User: How does a helical minibinder cover a patch of beta strands where greasy side chains lie among polar ones and charged loops line the rim? The target is a bacterial cytoplasmic protein.

Target sequence: MSTAPKPQAAGQDPVKVDPKHYKVELENEQVRVLRVNYGAHEKSEMHSHPDSVAIFQNDTHCRFTFPDGITEEHRFRAGETLFTPAGSHLPENLSSQPIDLILVELKR

Starting binder, 71 residues: SEEELIRRFMRLLAQSIRGYEQQNQQMQQQGGLSGKQAQFMRALQMGIEYLREVLENFKKEEEYLRLKRQQ

The predicted pose of the binder on its target:
């Protein structure tokens, strides 16, 4: 539960500020589906998501830094799915293994 | 192809919905949830309902693309 971004800061679109790691795979009026890839130890920029669902494609070890400076470290398993309320964060891959996940952003 | 991407996404989304439903049921059965945990669980349930609508709309789009390809 605590892996969610912190609520309700207007923020930067990850596809615009971090196109290396965030690419649009599918989009319609209800969702934007992002393919999210980080190489070993790579770090993003602070960015925001609406309410979203992350579907992890591989085992993941990461750190999220939030706008207030608080950090959280998390491990996820391949196939794990996580609902994340809207908010801002700065993800970092803490592993030598890449991150690969599908992020379903809800447009409601 | 777009059709194939939609089918893969539909499969992943359906699996995600089932997993969320199981997780949600287990947490409700545990009892003793804090106010914040209960709020999070309600948001999760509303998200699941929205995702079911999304899945149904992608099913219609996949069918449309499939029938169009068979022309």
């Amino acid at each position: 539960m605590s892996t969610a971004p912190k609520p309700q800061a207007a923020g930067q679109d990850p596809v615009k500020v971090d196109p290396k790691h965030y690419k649009v795979e599918l989009e319609n009026e209800q969702v934007r589906v992002l393919r999210v890839n980080y190489g070993a130890h790579e770090k993003s920029e602070m960015h925001s998501h609406p309410d979203s669902v992350a579907i992890f494609q591989n085992d993941t070890h990461c750190r999220f830094t939030f706008p207030d400076g608080i950090t959280e470290e998390h491990r996820f398993r391949a196939g794990e799915t996580l609902f994340t309320p809207a908010g801002s964060h700065l993800p970092e891959n803490l592993s030598s293994q890449p991150i690969d996940l599908i992020l379903v952003e809800l447009k409601r | 192809s777009e059709e194939e991407l939609i089918r893969r996404f539909m499969r992943l989304l359906a699996q995600s919905i089932r997993g969320y439903e199981q997780q949600n049921q287990q947490m409700q059965q545990q009892g003793g949830l804090s106010g914040k945990q209960a709020q999070f669980m309600r948001a999760l349930q509303m998200g699941i309902e929205y995702l079911r609508e999304v899945l149904e709309n992608f099913k219609k789009e996949e069918e449309y693309l499939r029938l169009k390809r068979q022309q």

Reply: It has to bury nonpolar surface without crowding it or leaving polar groups unpaired. Every structure and binding effect described here is computed, not measured. Each candidate is compared with the baseline, the best design so far.

User: What about leucine in place of Asn57, on the binder's second helix, which hydrogen-bonds to target Gln30?

Reply: It is predicted to be strongly deleterious, and no reliable bound arrangement emerges. Leucine's side chain cannot hydrogen-bond, so Gln30 probably loses a useful partner.

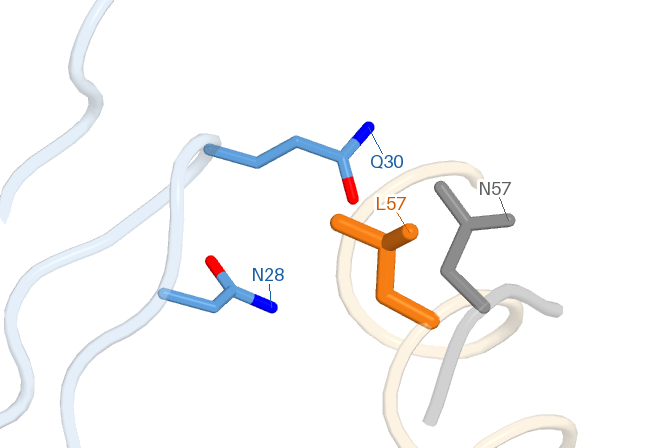
Leucine (orange) in place of Asn57 (gray), overlaid on the baseline pose, with target Asn28 and Gln30 (blue). Each close-up shows one of several predicted models, with close polar atoms joined by dashes; the text follows the consensus of the predictions, so the two can differ.

User: Binder Leu51, on the same helix, rests against target Val53. What does phenylalanine in its place do?

Reply: That candidate is far less likely to bind, by the model, and cannot be placed with confidence. The ring may fit poorly against the strands.

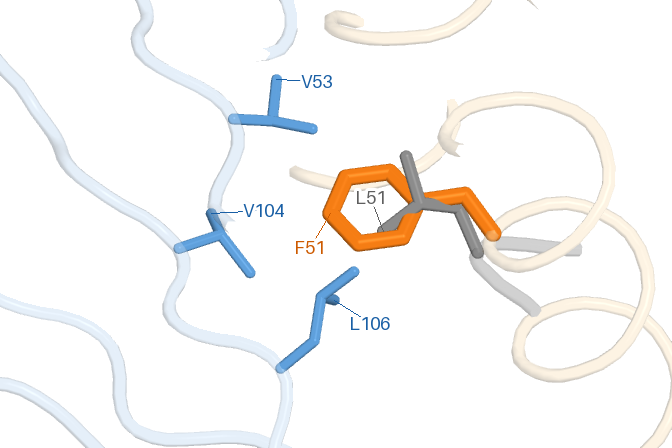
Phenylalanine in place of Leu51, with target Val53, Val104 and Leu106.

User: And glutamine in place of Leu44, which touches target Phe83 from the second helix?

Reply: This is expected to enhance affinity greatly, and it becomes the baseline. Glutamine meets target Leu82 and Phe83 and hydrogen-bonds to the Phe83 backbone. The gain could come from those contacts or simply from removing an awkward leucine.

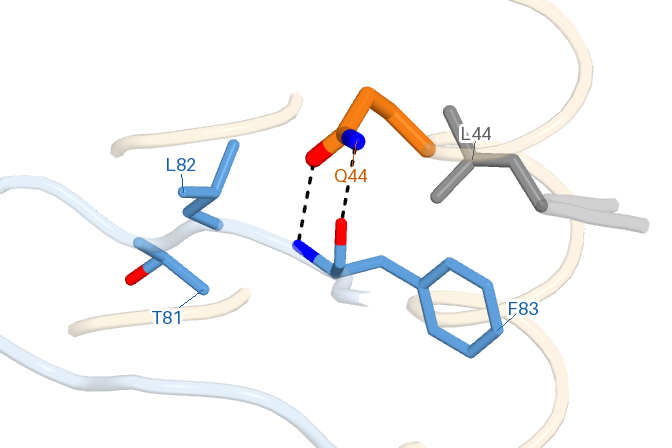
Glutamine in place of Leu44, with target Thr81, Leu82 and Phe83.

User: How about isoleucine in place of Leu51, next to target Val53?

Reply: The substitution is predicted to be deleterious, although isoleucine reaches target Val53, Val104 and Leu106. Its branch near the backbone may suit the helix less well.

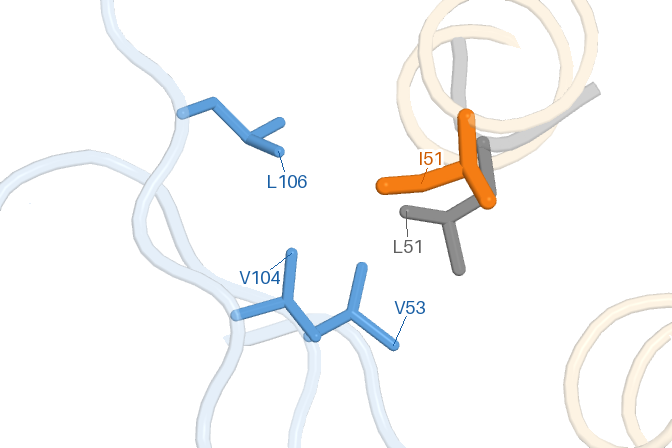
Isoleucine in place of Leu51, with target Val53, Val104 and Leu106.

User: On the binder's first helix, Tyr20 lies against target Thr81. What happens with tryptophan in its place?

Reply: Expected affinity is about the same, so tyrosine stays. Tryptophan covers target Val53, Thr81 and Phe83, while binder Gln44 loses target Leu82, perhaps an even trade.

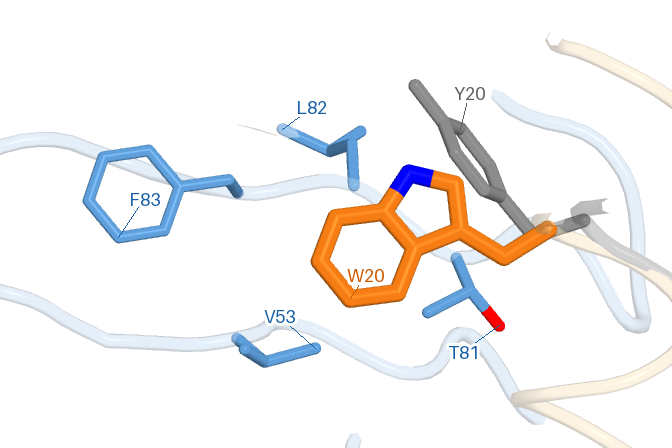
Tryptophan in place of Tyr20, with target Val53, Thr81, Leu82 and Phe83.

User: What of phenylalanine in place of Val54, the second-helix residue against target Val31?

Reply: It is expected to reduce affinity sharply. No convincing complex forms in the model, which suggests too little room for a ring.

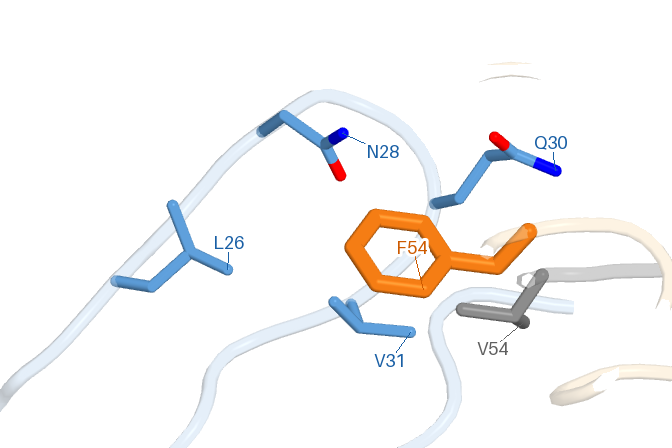
Phenylalanine in place of Val54, with target Leu26, Asn28, Gln30 and Val31.

User: Farther along that helix, binder Glu61 has no lasting target contact. Does leucine in its place matter?

Reply: By the model, this candidate is much less likely to bind. Leucine makes no lasting contact either, and mixed shifts elsewhere do not clearly explain the result. Trading an exposed charge for a greasy group may disfavor the binder's fold.

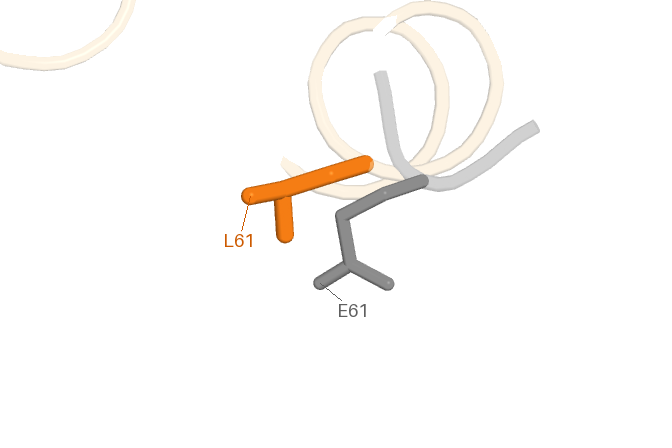
Leucine in place of Glu61, with no target residue near enough to draw.

User: What about valine in place of Leu51, the neighbor of target Val53?

Reply: Valine is predicted to be severely deleterious, leaving the binding pose uncertain. With phenylalanine and isoleucine also losing, the position seems to need leucine's particular shape.

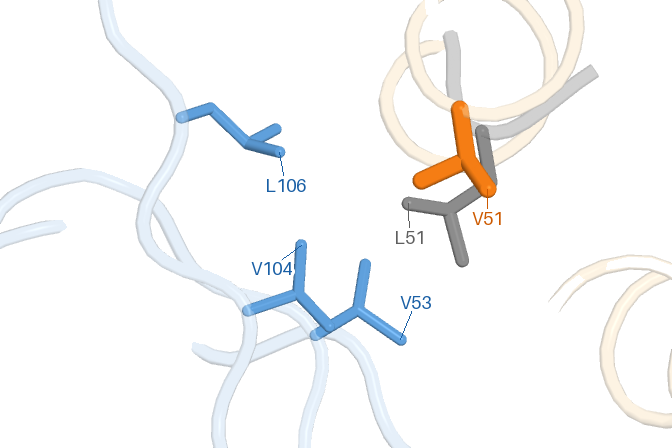
Valine in place of Leu51, with target Val53, Val104 and Leu106.

User: And valine in place of Gln44, which touches target Leu82 and Phe83 and bonds to the latter's backbone?

Reply: That is predicted to be neutral, and glutamine stays. Valine has no steady partner, so glutamine's hydrogen bond looks dispensable. The earlier gain probably owes more to removing leucine.

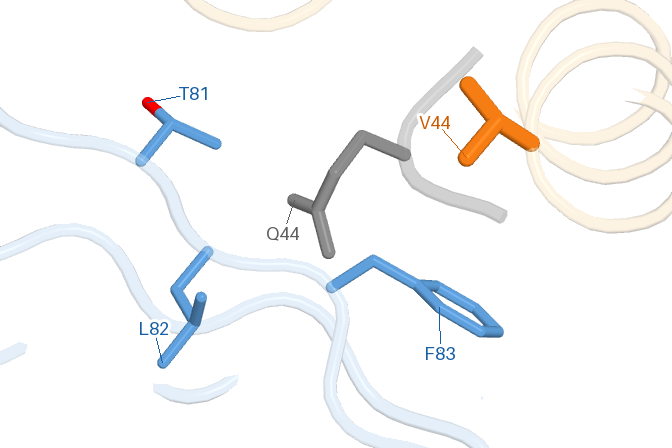
Valine in place of Gln44, with target Thr81, Leu82 and Phe83.

User: Binder Ser16, on the first helix, contacts target Ile55. How does alanine in its place fare?

Reply: It is about as likely to bind, by the model, and serine is kept. Alanine touches target Ile55 and Thr81, suggesting that a small side chain serves with or without a hydroxyl.

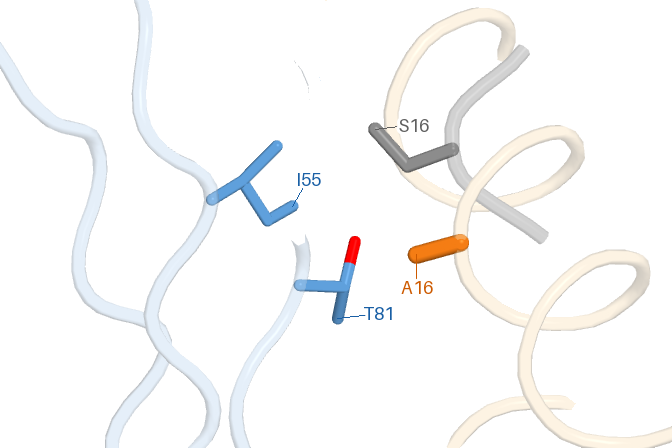
Alanine in place of Ser16, with target Ile55 and Thr81.

User: What about alanine in place of Gly47, which only grazes target Val53 and Phe83 from the second helix?

Reply: This is predicted to be strongly beneficial and joins Gln44 in the baseline. The new methyl rests on target Phe83, though binder Gln44 loses its hydrogen bond. Alanine plausibly fills a small gap and steadies the helix, where glycine is flexible.

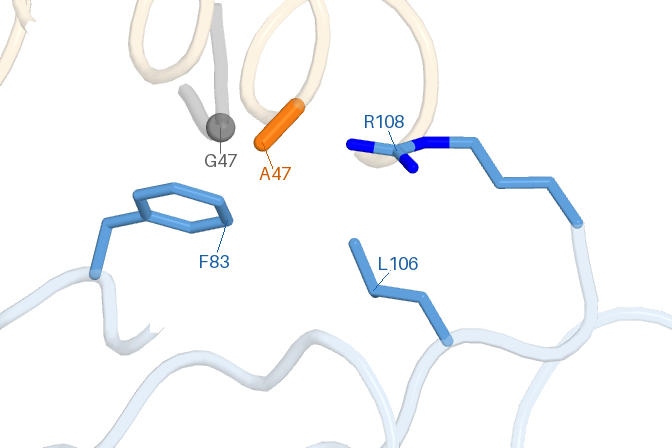
Alanine in place of Gly47, with target Phe83, Leu106 and Arg108.

User: Binder Tyr20 now touches target Thr81 and Phe83 and bonds to the Phe83 backbone. What does leucine in its place do?

Reply: It is expected to enhance affinity and is carried forward. Leucine sits against target Val53 and Thr81, and binder Gln23 gains a hydrogen bond to the Thr81 backbone, while a few contacts elsewhere lapse. A compact aliphatic group may settle here better than either aromatic ring.

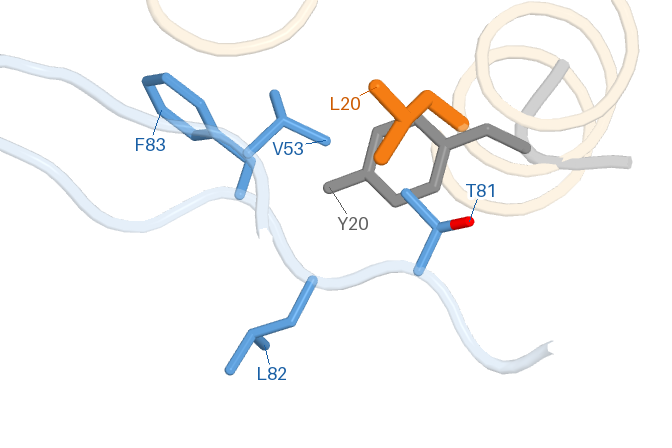
Leucine in place of Tyr20, with target Val53, Thr81, Leu82 and Phe83.

User: And alanine in place of Lys36, a second-helix residue with no regular target partner?

Reply: The prediction is neutral, leaving the baseline as it is. Alanine finds no partner either, so the position probably lies outside the interface.

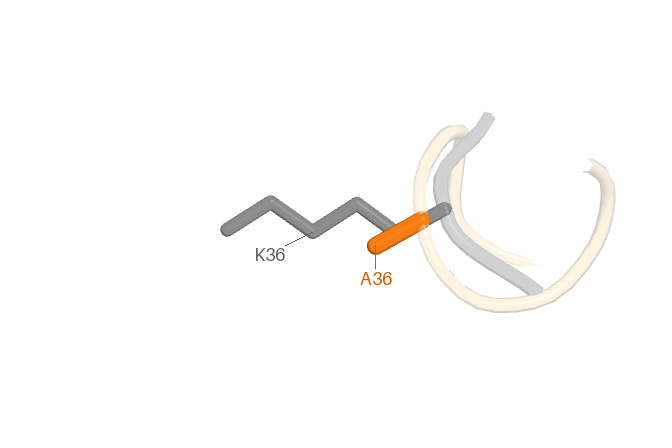
Alanine in place of Lys36, with no target residue near enough to draw.

User: How about glutamate in place of Met46, which brushes target Arg108 from the second helix?

Reply: Expected affinity hardly moves, and methionine stays. Glutamate also just brushes the arginine, so the opposite charges apparently form no useful salt bridge.

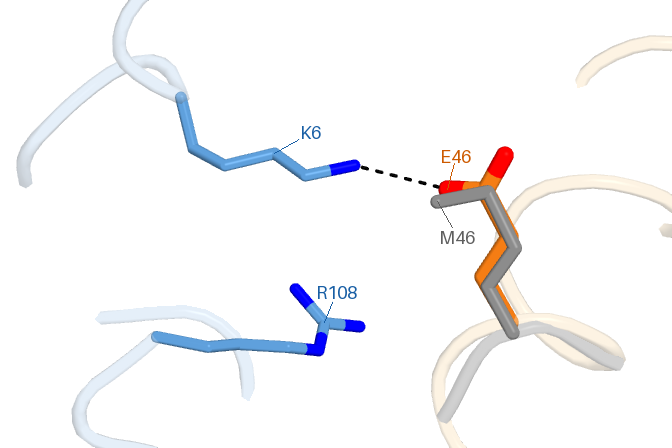
Glutamate in place of Met46, with target Lys6 and Arg108.

User: A turn along, binder Tyr50 lies against target Gln30, Leu106 and Arg108 and bonds to the Gln30 backbone. What about glutamine in its place?

Reply: The candidate is less likely to bind, by the model. Glutamine keeps target Leu106 and bonds to the backbone of target Lys107, but gives up Gln30 and Arg108. Tyrosine's ring and hydroxyl probably bridge the two loops better.

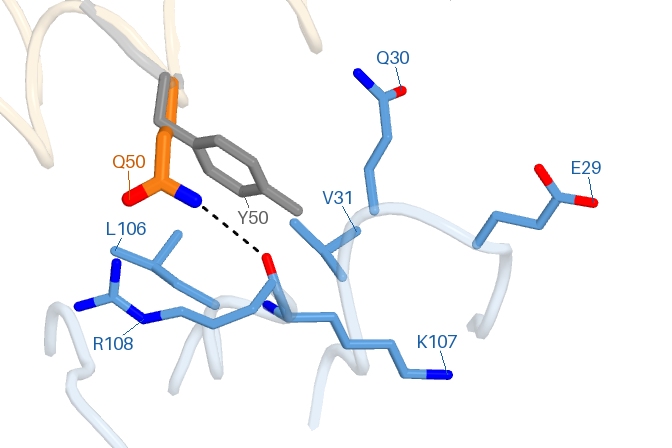
Glutamine in place of Tyr50, with target Glu29, Gln30, Val31, Leu106, Lys107 and Arg108.

User: In this baseline, binder Leu51 contacts target Leu106. How does phenylalanine in its place fare here?

Reply: It is expected to reduce affinity, though less drastically than before. The ring reaches target Val53, Val104 and Leu106, but touching more residues apparently does not mean fitting them better.

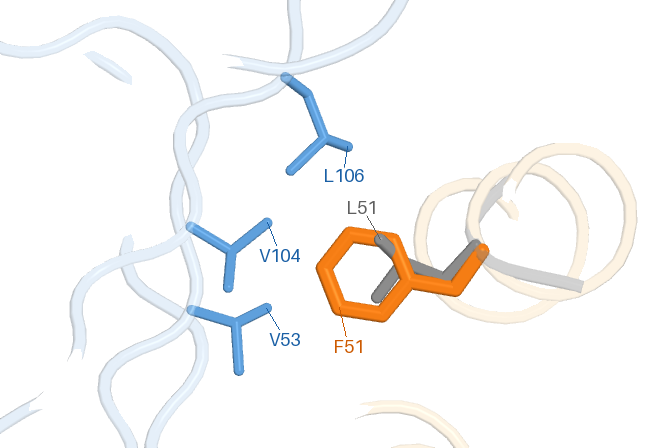
Phenylalanine in place of Leu51, with target Val53, Val104 and Leu106.

User: What about glutamine in place of Met46, in glancing contact with target Arg108?

Reply: This is predicted to be neutral and is not kept. The contact stays marginal, suggesting a tolerant edge position.

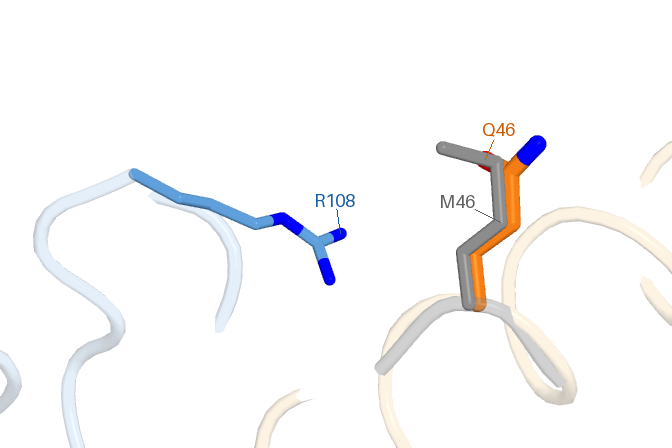
Glutamine in place of Met46, with target Arg108.

User: And leucine in place of Ala43, which meets target Phe83 from the second helix?

Reply: Binding is about equally likely, by the model, so alanine remains. Leucine meets the same ring, and its extra bulk seems to add nothing.

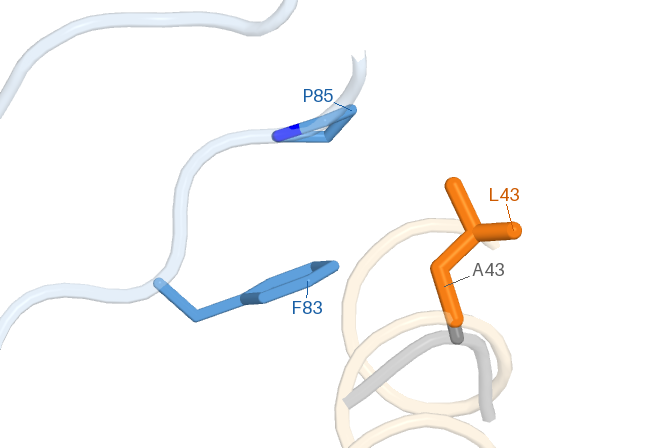
Leucine in place of Ala43, with target Phe83 and Pro85.

User: Which candidate ranks highest overall?

Reply: The binder with leucine in place of Tyr20, glutamine in place of Leu44 and alanine in place of Gly47. By the model, it is far more likely to bind than the starting design, and its interface is predicted with confidence.

Its sequence: SEEELIRRFMRLLAQSIRGLEQQNQQMQQQGGLSGKQAQFMRAQQMAIEYLREVLENFKKEEEYLRLKRQQ

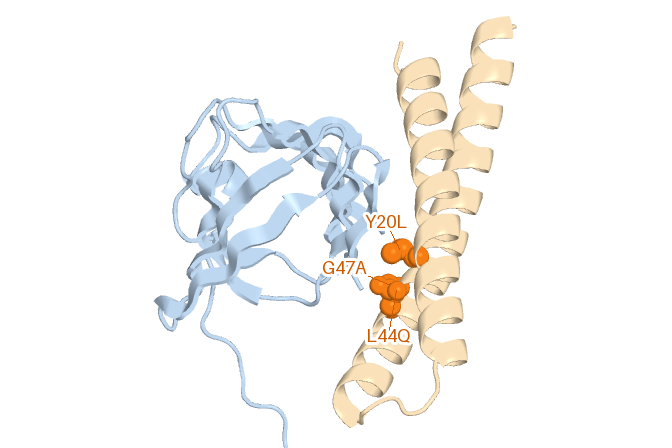
The whole final complex, with the target pale blue, the binder pale orange and the side chains that differ from the start as orange spheres.

User: What does this target want from a binder?

Reply: The predictions favor two helices laying a closely fitted nonpolar face on the strands. On the first, binder Leu5 and Phe9 cover target Leu26, and binder Leu12 and Ser16 cover target Ile55. On the second, binder Phe40 meets target Phe83 and Pro85, and binder Phe58 meets target Leu26 and Val31. Of these binder positions only 16 is varied, and it takes serine or alanine.

The comparisons favor leucine at binder position 20, alanine over glycine at 47, and glutamine or valine over leucine at 44. They also favor keeping binder Leu51 and Val54 for their fit, and Tyr50 and Asn57, which both hydrogen-bond to target Gln30. Binder positions 36, 43 and 46 tolerate the substitutions tried.

The predictions argue against phenylalanine at binder positions 51 and 54, beta-branched residues at 51, glutamine at 50, and leucine in place of Asn57 or Glu61. On this surface they favor a side chain of the right shape over one that merely adds bulk or contacts.